Designing a minibinder against a GST N-terminal domain-containing protein

The target is a GST N-terminal domain-containing protein from unclassified Betaproteobacteria, or possibly one domain of it: MIDFYYLSGSPFTWRVWLALEHKALKYKRIELSLEKGDLKSDSYLALNPRGKVPVLVDGDFSIYESGVILEYLEEKYPDFGAHLFPKDIQSRTLSRRLINEIDCYLWPTGMRLLMATFFTPKEKWDEAKISNALAGVLAEFKRFDDYFSHNIGNDALTSVEFSMFPIVALMFRIEERKKDLGFSQAVNPELTRWFTALSGLSVFQSTRPQHWS

The starting binder is a helical protein of 64 residues: SRREAAKEVIEILLEMLDQGADDFEEIFEVMSGVALSDIIEILEESDDEESQDLLEMLKGFKRL

Computed backbone of the complex, before any changes:
Amino acid sequence: MIDFYYLSGSPFTWRVWLALEHKALKYKRIELSLEKGDLKSDSYLALNPRGKVPVLVDGDFSIYESGVILEYLEEKYPDFGAHLFPKDIQSRTLSRRLINEIDCYLWPTGMRLLMATFFTPKEKWDEAKISNALAGVLAEFKRFDDYFSHNIGNDALTSVEFSMFPIVALMFRIEERKKDLGFSQAVNPELTRWFTALSGLSVFQSTRPQHWS
Amino acid sequence: SRREAAKEVIEILLEMLDQGADDFEEIFEVMSGVALSDIIEILEESDDEESQDLLEMLKGFKRL
Repeated sequence: MIDFYYLSGSPFTWRVWLALEHKALKYKRIELSLEKGDLKSDSYLALNPRGKVPVLVDGDFSIYESGVILEYLEEKYPDFGAHLFPKDIQSRTLSRRLINEIDCYLWPTGMRLLMATFFTPKEKWDEAKISNALAGVLAEFKRFDDYFSHNIGNDALTSVEFSMFPIVALMFRIEERKKDLGFSQAVNPELTRWFTALSGLSVFQSTRPQHWS
Repeated sequence: SRREAAKEVIEILLEMLDQGADDFEEIFEVMSGVALSDIIEILEESDDEESQDLLEMLKGFKRL
């Protein structure tokens, strides 16, 4: 039995949730509560001493770090559902490189924009700081132009899509809160078409954070 | 006590914001050290601007 410990809204949680659905695995979702301090409880720290989400428990085995969880699911359950990575070693390696680029370079730019907007009271928004943070996000997304141009609508879903989609979704969520942000007007239209196409698929709809409108 | 622990976390968070901290991971690590409900309860008892700014920031973790 797979137990999946998560926080709704976390892009790394969403990544693993997408993978579980894509593999058609049976699992139990265990939502943690920031309100109750669950991340630093003794029982949770026994599963992840870093006190972060997500964690996967498979029988007597527990594992954290979302990228490693994806690899575990693929190798442990190769005959379940659809593949999380290409079978060819070189294609699989390029997928891993893209996921590392997302985690190491793209996500930090998104966090800076989140801090300047989503986590700042609206009356304290500094437009110059926000513009600078957005420019960083856009510069990183531009590095993925070839990815978006080659992955609209016709490609098999993999861990790359599951890693990228939550971050893109979060950028649009920031724009819902700050409607004049300019993200949707400035990004490559192929990114927008990619996001719209994936948003229409059942796996992305069924795993969407419940508190998002 | 839980309340004293939450007050210590609030003091650290207020100092971080006063110094212009904008590192999501650093703020999350400090905030997650106690129950968020305890922090919110104390901040809601205050009416000063700094406490209310921190309260609105922490509500961002619920909105996310």

The target's site includes a hydrophobic patch (Met111, Leu114, Met115, Phe118, Phe119), followed by Pro121, Glu123 and Lys124. Other parts are a mixed stretch from Leu34 to Lys40, the basic pair Arg173 and Arg177, and loops near both ends of the chain. All structures and binding effects here, however reasonable, are computed predictions and have not been measured.

Every mutation is in the binder. Each mutant is made from and compared with the parent sequence, the best design so far, and only an improvement replaces that parent.

1. Binder Leu36 touches target Leu34 and Glu35, and binder Lys62 forms a salt bridge with that glutamate. Does L36K with K62G leave predicted binding unchanged? Result: No, it goes down. Lys36 keeps the backbone hydrogen bonds and takes over the salt bridge but stops packing against Leu34, while Gly62 only grazes target His211. Lost hydrophobic contact or a flexible glycine in a helix could be responsible.

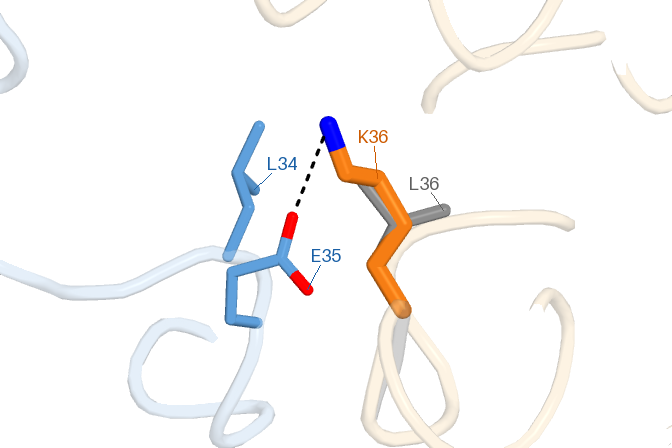
L36K beside target Leu34 and Glu35, with the old side chain gray, the new one orange and target residues blue. Each close-up shows one of several predicted models, with close polar atoms joined by dashes; the discussion ignores those that don't recur across predictions.

2. Binder Ser32 hydrogen-bonds to target Lys40, and binder Ser37 to the backbone of target Glu35. Is the predicted effect of S32T with S37G on affinity enhancing, neutral or detrimental? Result: Strongly detrimental. No reliable bound arrangement emerges. Both positions are helical, and β-branched threonine and flexible glycine can each weaken a helix.

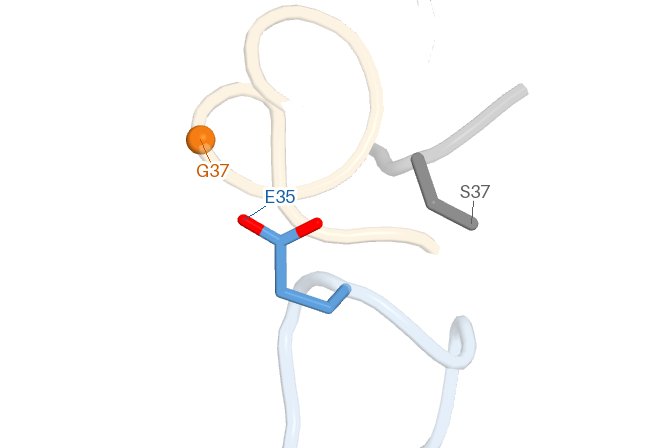
S37G near target Glu35, with the mutant laid onto the parent's pose.

3. Binder Met57 rests against target Phe119, while binder Arg63 contacts target Phe118, Arg173, Arg177 and His211. Gain, loss or no change from M57Y with R63W? Result: A large predicted loss. The mutant cannot be placed on the target with confidence. Two bulky rings may crowd this face of the helix, though their effects cannot be separated.

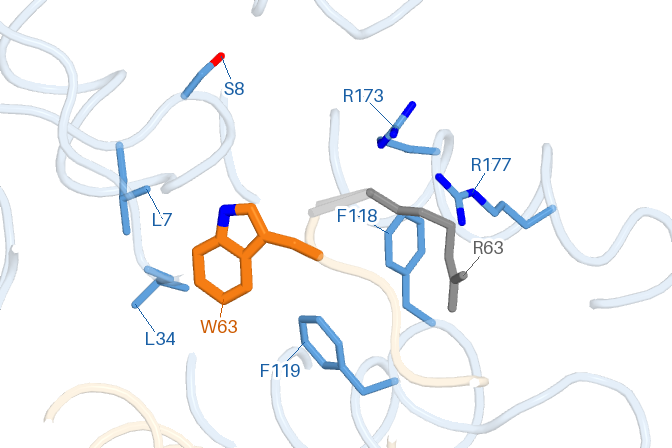
R63W among target Phe118, Phe119, Arg173 and Arg177.

4. Binder Phe24 lies against target Met111, Met115 and Phe119. Binder Asp53 touches target Pro121 and pairs with target Lys124. How does the F24N, D53M mutant fare against the parent sequence? Result: It is predicted to fare far worse. Its position on the target is uncertain. A small polar asparagine plausibly suits the hydrophobic patch poorly, and methionine cannot form a salt bridge.

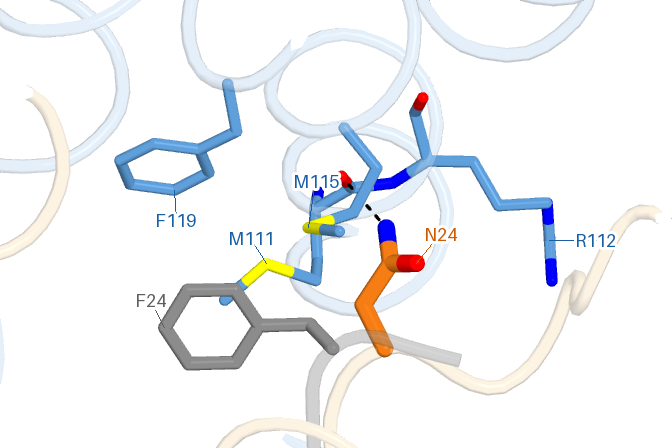
F24N facing target Met111, Met115 and Phe119.

5. Binder Ser37 bonds to the backbone of target Glu35, and binder Asp53 sits by target Pro121, Glu123 and Lys124. Does S37R with D53W leave predicted binding unchanged? Result: Yes, about unchanged, so the parent stays. Arg37 keeps the backbone-to-backbone bond but loses serine's additional one. Trp53 lies against Pro121 and Lys124, giving up both the salt bridge and a like-charge encounter with Glu123. These gains and losses may cancel.

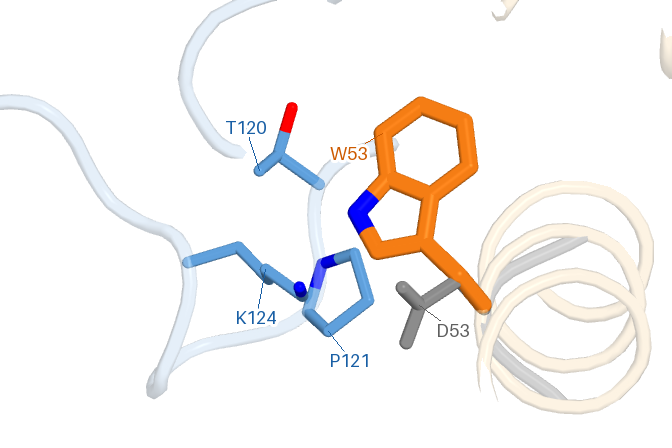
D53W beside target Thr120, Pro121 and Lys124.

6. Binder Phe24 covers part of the hydrophobic patch, and binder Glu29 forms a salt bridge with target Lys40. Is F24N with E29M enhancing, neutral or detrimental for modelled affinity? Result: Strongly detrimental. The binder finds no dependable placement. Both mutants containing F24N fare this way, suggesting that position 24 needs a nonpolar side chain, although each also removes a salt bridge.

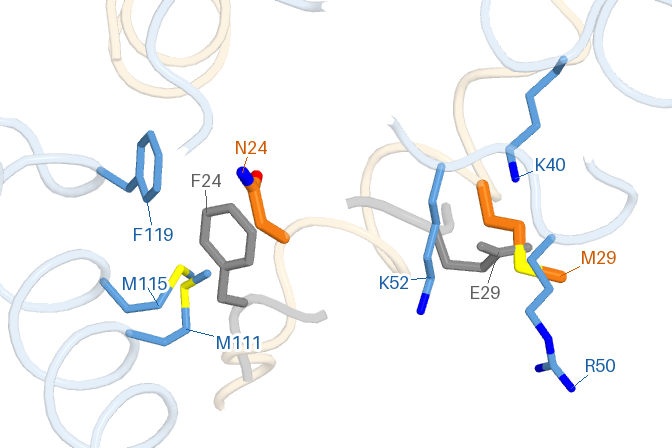
F24N and E29M with target Lys40, Met111, Met115 and Phe119.

7. Binder Asp53 pairs with target Lys124, and binder Phe61 leans on target Phe119. Gain, loss or no change from D53N with F61D? Result: A large loss in predicted binding. No trustworthy complex is obtained. Since mutant 5 does without the Asp53 salt bridge, the likelier cause is a charged aspartate where a ring met a hydrophobic surface.

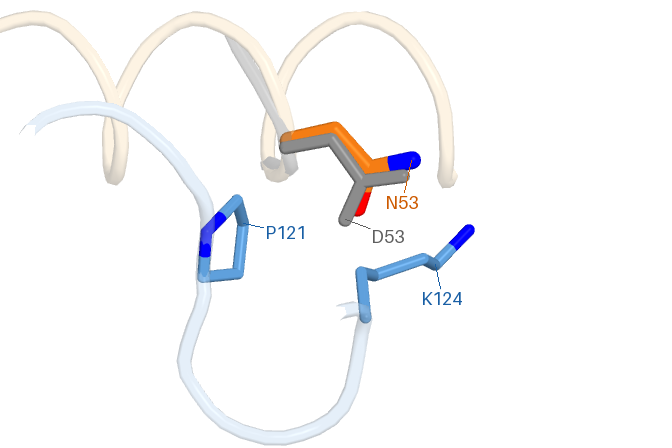
D53N near target Pro121 and Lys124, with the mutant overlaid on the parent's pose.

8. Binder Lys62 pairs with target Glu35. The binder's terminal Leu64 touches target Phe119 and Leu170. How does the K62L, L64F mutant compare with the parent sequence? Result: It is predicted to fare better and becomes the parent. Leu62 still touches Glu35, without a salt bridge. Phe64 keeps leucine's packing partners and also reaches target Gly9, Pro11 and Leu114, though it loses a backbone bond to target His211. The ring probably fills this nonpolar pocket more fully, but either mutation may contribute.

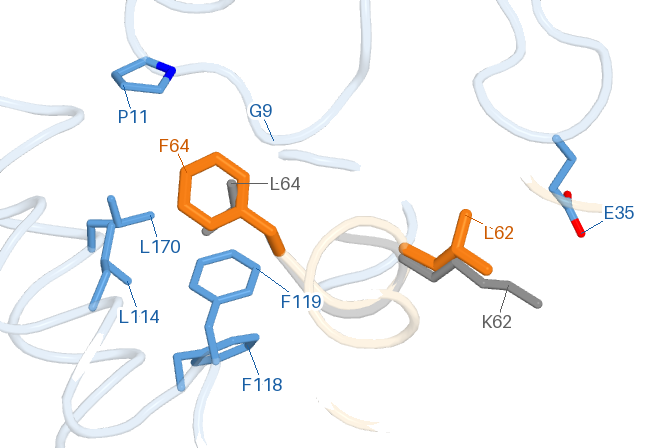
L64F and K62L with target Gly9, Pro11, Glu35, Leu114, Phe119 and Leu170.

9. Binder Leu36 rests on target Leu34 and makes backbone bonds there, while binder Asp53 pairs with target Lys124. How would you classify L36Y with D53E: enhancing, neutral or detrimental? Result: Strongly detrimental to predicted affinity. The bound geometry is unresolved. Glutamate preserves the charge, so tyrosine's bulk beside the backbone pairing is the more natural suspect, though this is unproven.

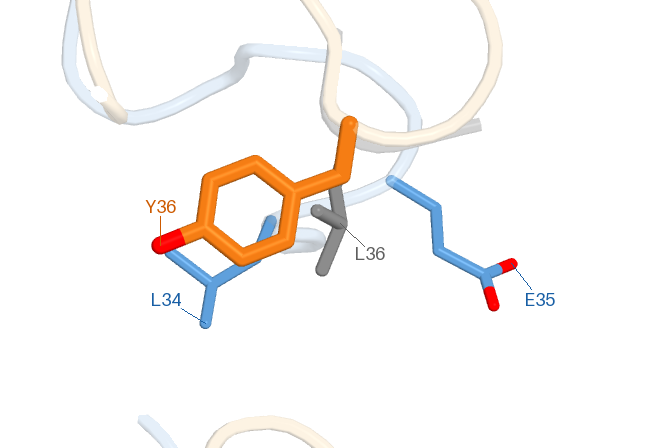
L36Y next to target Leu34 and Glu35.

10. Binder Ala35, in a loop, touches target Lys36, and binder Glu49 forms a salt bridge with target Lys124. Gain, loss or no change from A35D with E49D? Result: A large computed loss. Asp35 touches Lys36 without forming a salt bridge, and Asp49, perhaps too short, makes no steady target contact. Binder Ser32 also loses its bond to target Lys40, and binder Phe64 its contact with target Gly9.

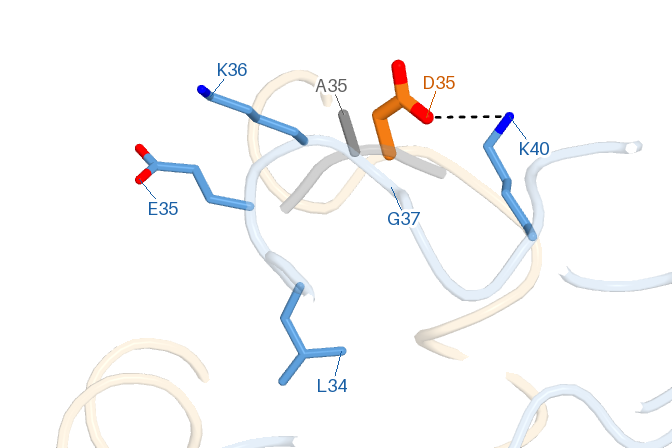
A35D beside target Glu35, Lys36 and Gly37.

11. Binder Phe24 contacts target Met111, Met115 and Phe119, and binder Ala35 contacts target Lys36. How does the F24M, A35P mutant fare against the parent sequence? Result: It fares better in the prediction, and both mutations are carried forward. Met24 adds target Leu114 to the existing contacts, and Pro35 adds target Gly37. Flexible methionine may fit the patch more closely, while proline may steady the loop.

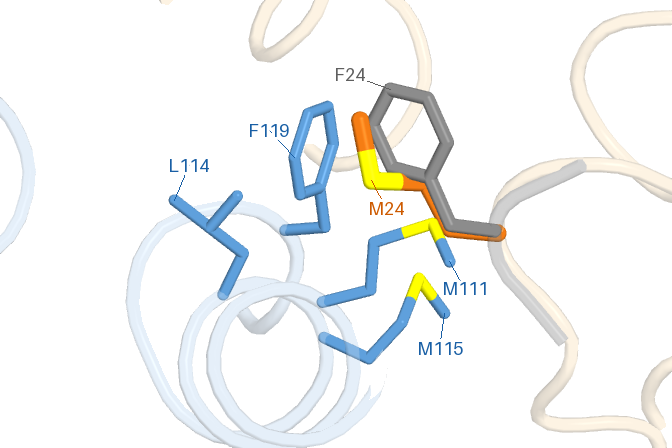
F24M against target Met111, Leu114, Met115 and Phe119.

12. Binder Ser32 hydrogen-bonds to target Lys40, and binder Met57 touches target Phe119. Does S32I with M57F leave predicted binding unchanged? Result: No, it falls sharply. Ile32 trades the hydrogen bond for contact with target Leu39 and Lys40, and Phe57 adds target Met115. However, binder Met24, Glu25 and Ile27 lose their contacts with target Leu114, Met111 and Met115 respectively, and Glu25 pairs with target Lys52. The larger side chains may shift the binder's second helix on the patch.

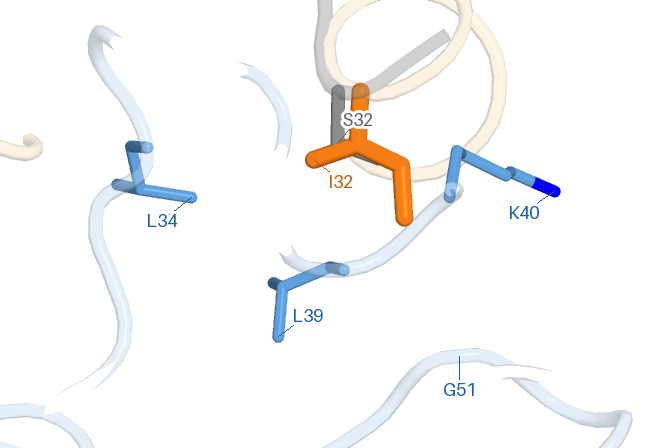
S32I near target Leu34, Leu39 and Lys40.

13. Binder Phe61 meets target Phe119, and binder Phe64 occupies the pocket lined by target Pro11, Leu114 and Leu170. Is F61Y with F64L enhancing, neutral or detrimental for expected affinity? Result: Strongly detrimental. No convincing docked structure results. Leucine reverses part of mutant 8, but the starting binder docks with Leu64, so an unwelcome hydroxyl at position 61 may add to the damage.

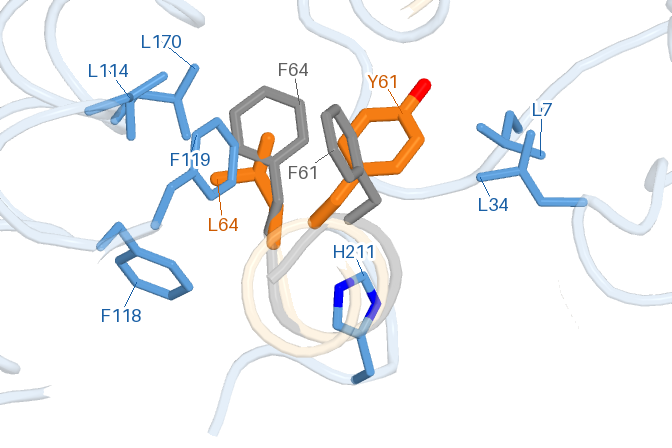
F64L and F61Y among target Leu114, Phe118, Phe119 and Leu170.

14. Binder Leu36 lies against target Leu34, and binder Phe61 against target Phe119. Gain, loss or no change from L36M with F61I? Result: A predicted loss. Both new residues keep the old partners, so their own contacts do not explain it. Binder Met24, Glu25 and Ile27 lose the same patch contacts as in mutant 12, hinting at a shift that new contacts with target lysines do not repay.

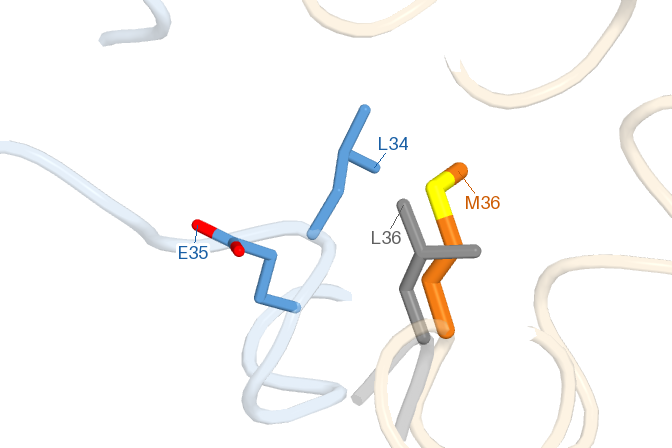
L36M alongside target Leu34 and Glu35.

15. Binder Glu25 touches target Met111, and binder Phe61 touches target Phe119. How does the E25S, F61N mutant compare with the parent sequence? Result: It is predicted to fare far worse. Its binding mode remains uncertain. As with F61D, a polar side chain probably suits the surface at Phe119 badly, although shortening residue 25 may also matter.

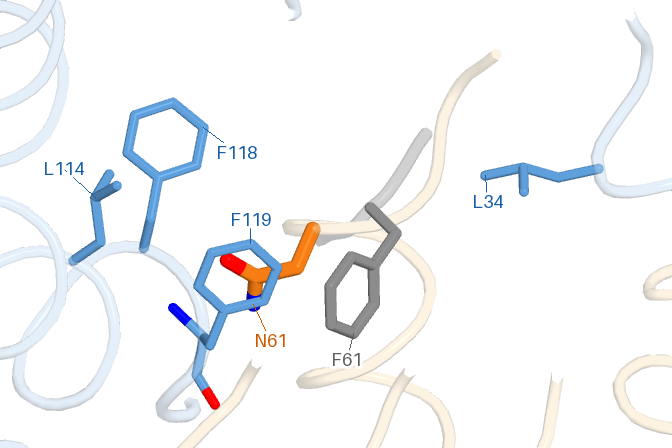
F61N near target Leu114, Phe118 and Phe119, with the mutant superposed on the parent's pose.

16. Binder Asp53 and Glu56 both touch target Pro121, and they pair with target Lys124 and Arg177 respectively. Does D53N with E56G leave modelled binding unchanged? Result: No, it goes down. Both salt bridges disappear, leaving Asn53 against Lys124 and Gly56 scarcely reaching Pro121. Given mutant 5, the missing Glu56 side chain or a glycine-loosened helix seems the likelier cost.

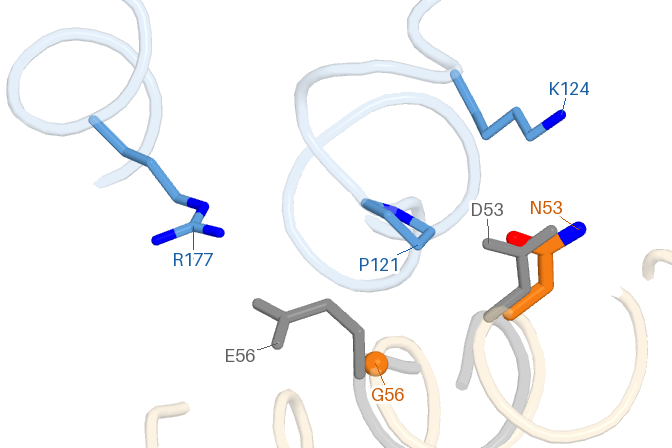
D53N and E56G with target Pro121, Lys124 and Arg177.

17. Binder Phe61 and Phe64 both contact target Phe119, with Phe64 extending into the pocket. Is F61L with F64L enhancing, neutral or detrimental? Result: Strongly detrimental to predicted affinity. Leu61 still touches Phe119, but Leu64 packs only against target Leu170, while gaining backbone bonds to target Arg173 and His211. The binder's second helix again loses patch contacts. The extra hydrogen bonds apparently cannot replace what the rings provide.

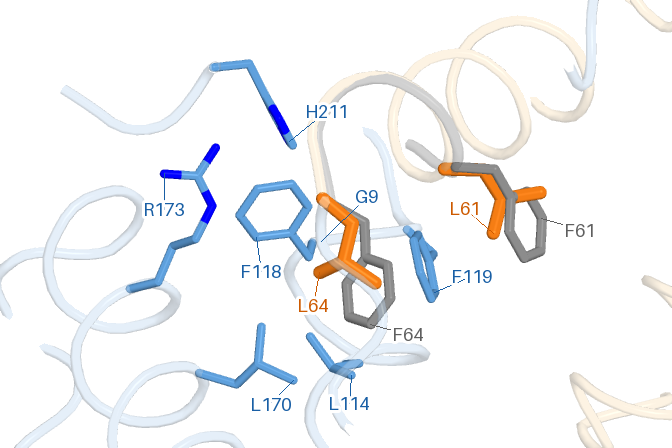
F64L and F61L with target Phe119, Leu170, Arg173 and His211.

18. Binder Gly60 only brushes target Phe118 and Phe119. Binder Arg63 bonds to the Phe118 backbone but lies near the like charge of target Arg177. Gain, loss or no change from G60A with R63D? Result: A predicted gain, and both mutations are kept. Ala60 sits against both rings, and Asp63 forms salt bridges with target Arg173 and Arg177. Binder Phe64 also reaches Phe118, while binder Glu56 loses its bridge to Arg177 and nears target Glu123. Complementary charge and a helix-favoring methyl group may both help.

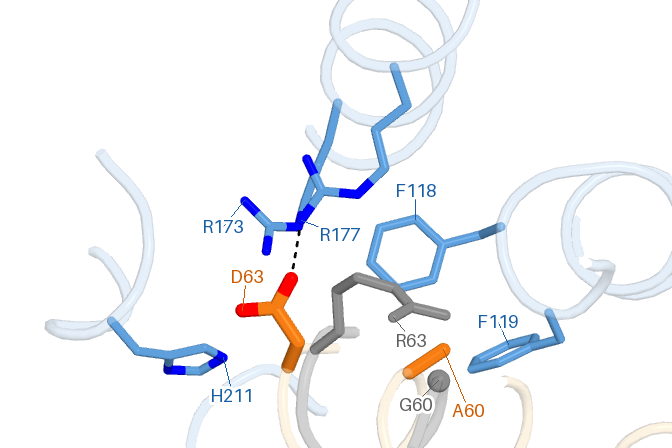
R63D and G60A with target Phe118, Phe119, Arg173 and Arg177.

Mutant 18 is the best design overall and is predicted to bind far better than the start, with a confidently modelled interface. It carries F24M, A35P, G60A, K62L, R63D and L64F: SRREAAKEVIEILLEMLDQGADDMEEIFEVMSGVPLSDIIEILEESDDEESQDLLEMLKAFLDF

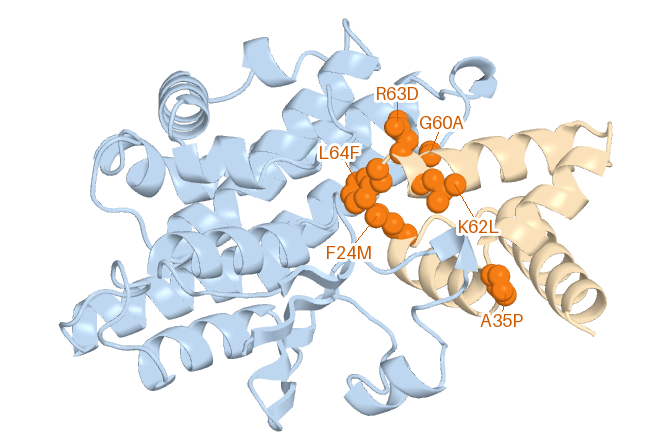
The final complex, with the target pale blue, the binder pale orange and side chains that differ from the start as orange spheres.

What does this target want from a binder? Because the mutations come in pairs, preferences at single positions are inferences. The predictions favor nonpolar cover over the target patch from Met111 to Phe119, with methionine at binder position 24, alanine at 60 and phenylalanine at both 61 and 64. Every mutant replacing binder Phe61 fares worse, as do both that put a ring in place of binder Met57.

Around that core, the predictions favor acidic binder residues facing basic target residues: Asp63 toward Arg173 and Arg177, Glu49 toward Lys124, and Glu29 toward Lys40. Binder Glu56 seems worth keeping, while positions 37 and 53 can tolerate some change. Along target Leu34 to Lys40, the favored binder has Ser32, Pro35, Leu36 and Leu62, with backbone pairing through positions 36 and 37.

The predictions argue against polar side chains at binder positions 24 and 61, β-branched ones at 32, new glycines in helices and a smaller residue at 64. They also caution against added bulk that wins local contacts while costing others on the hydrophobic patch.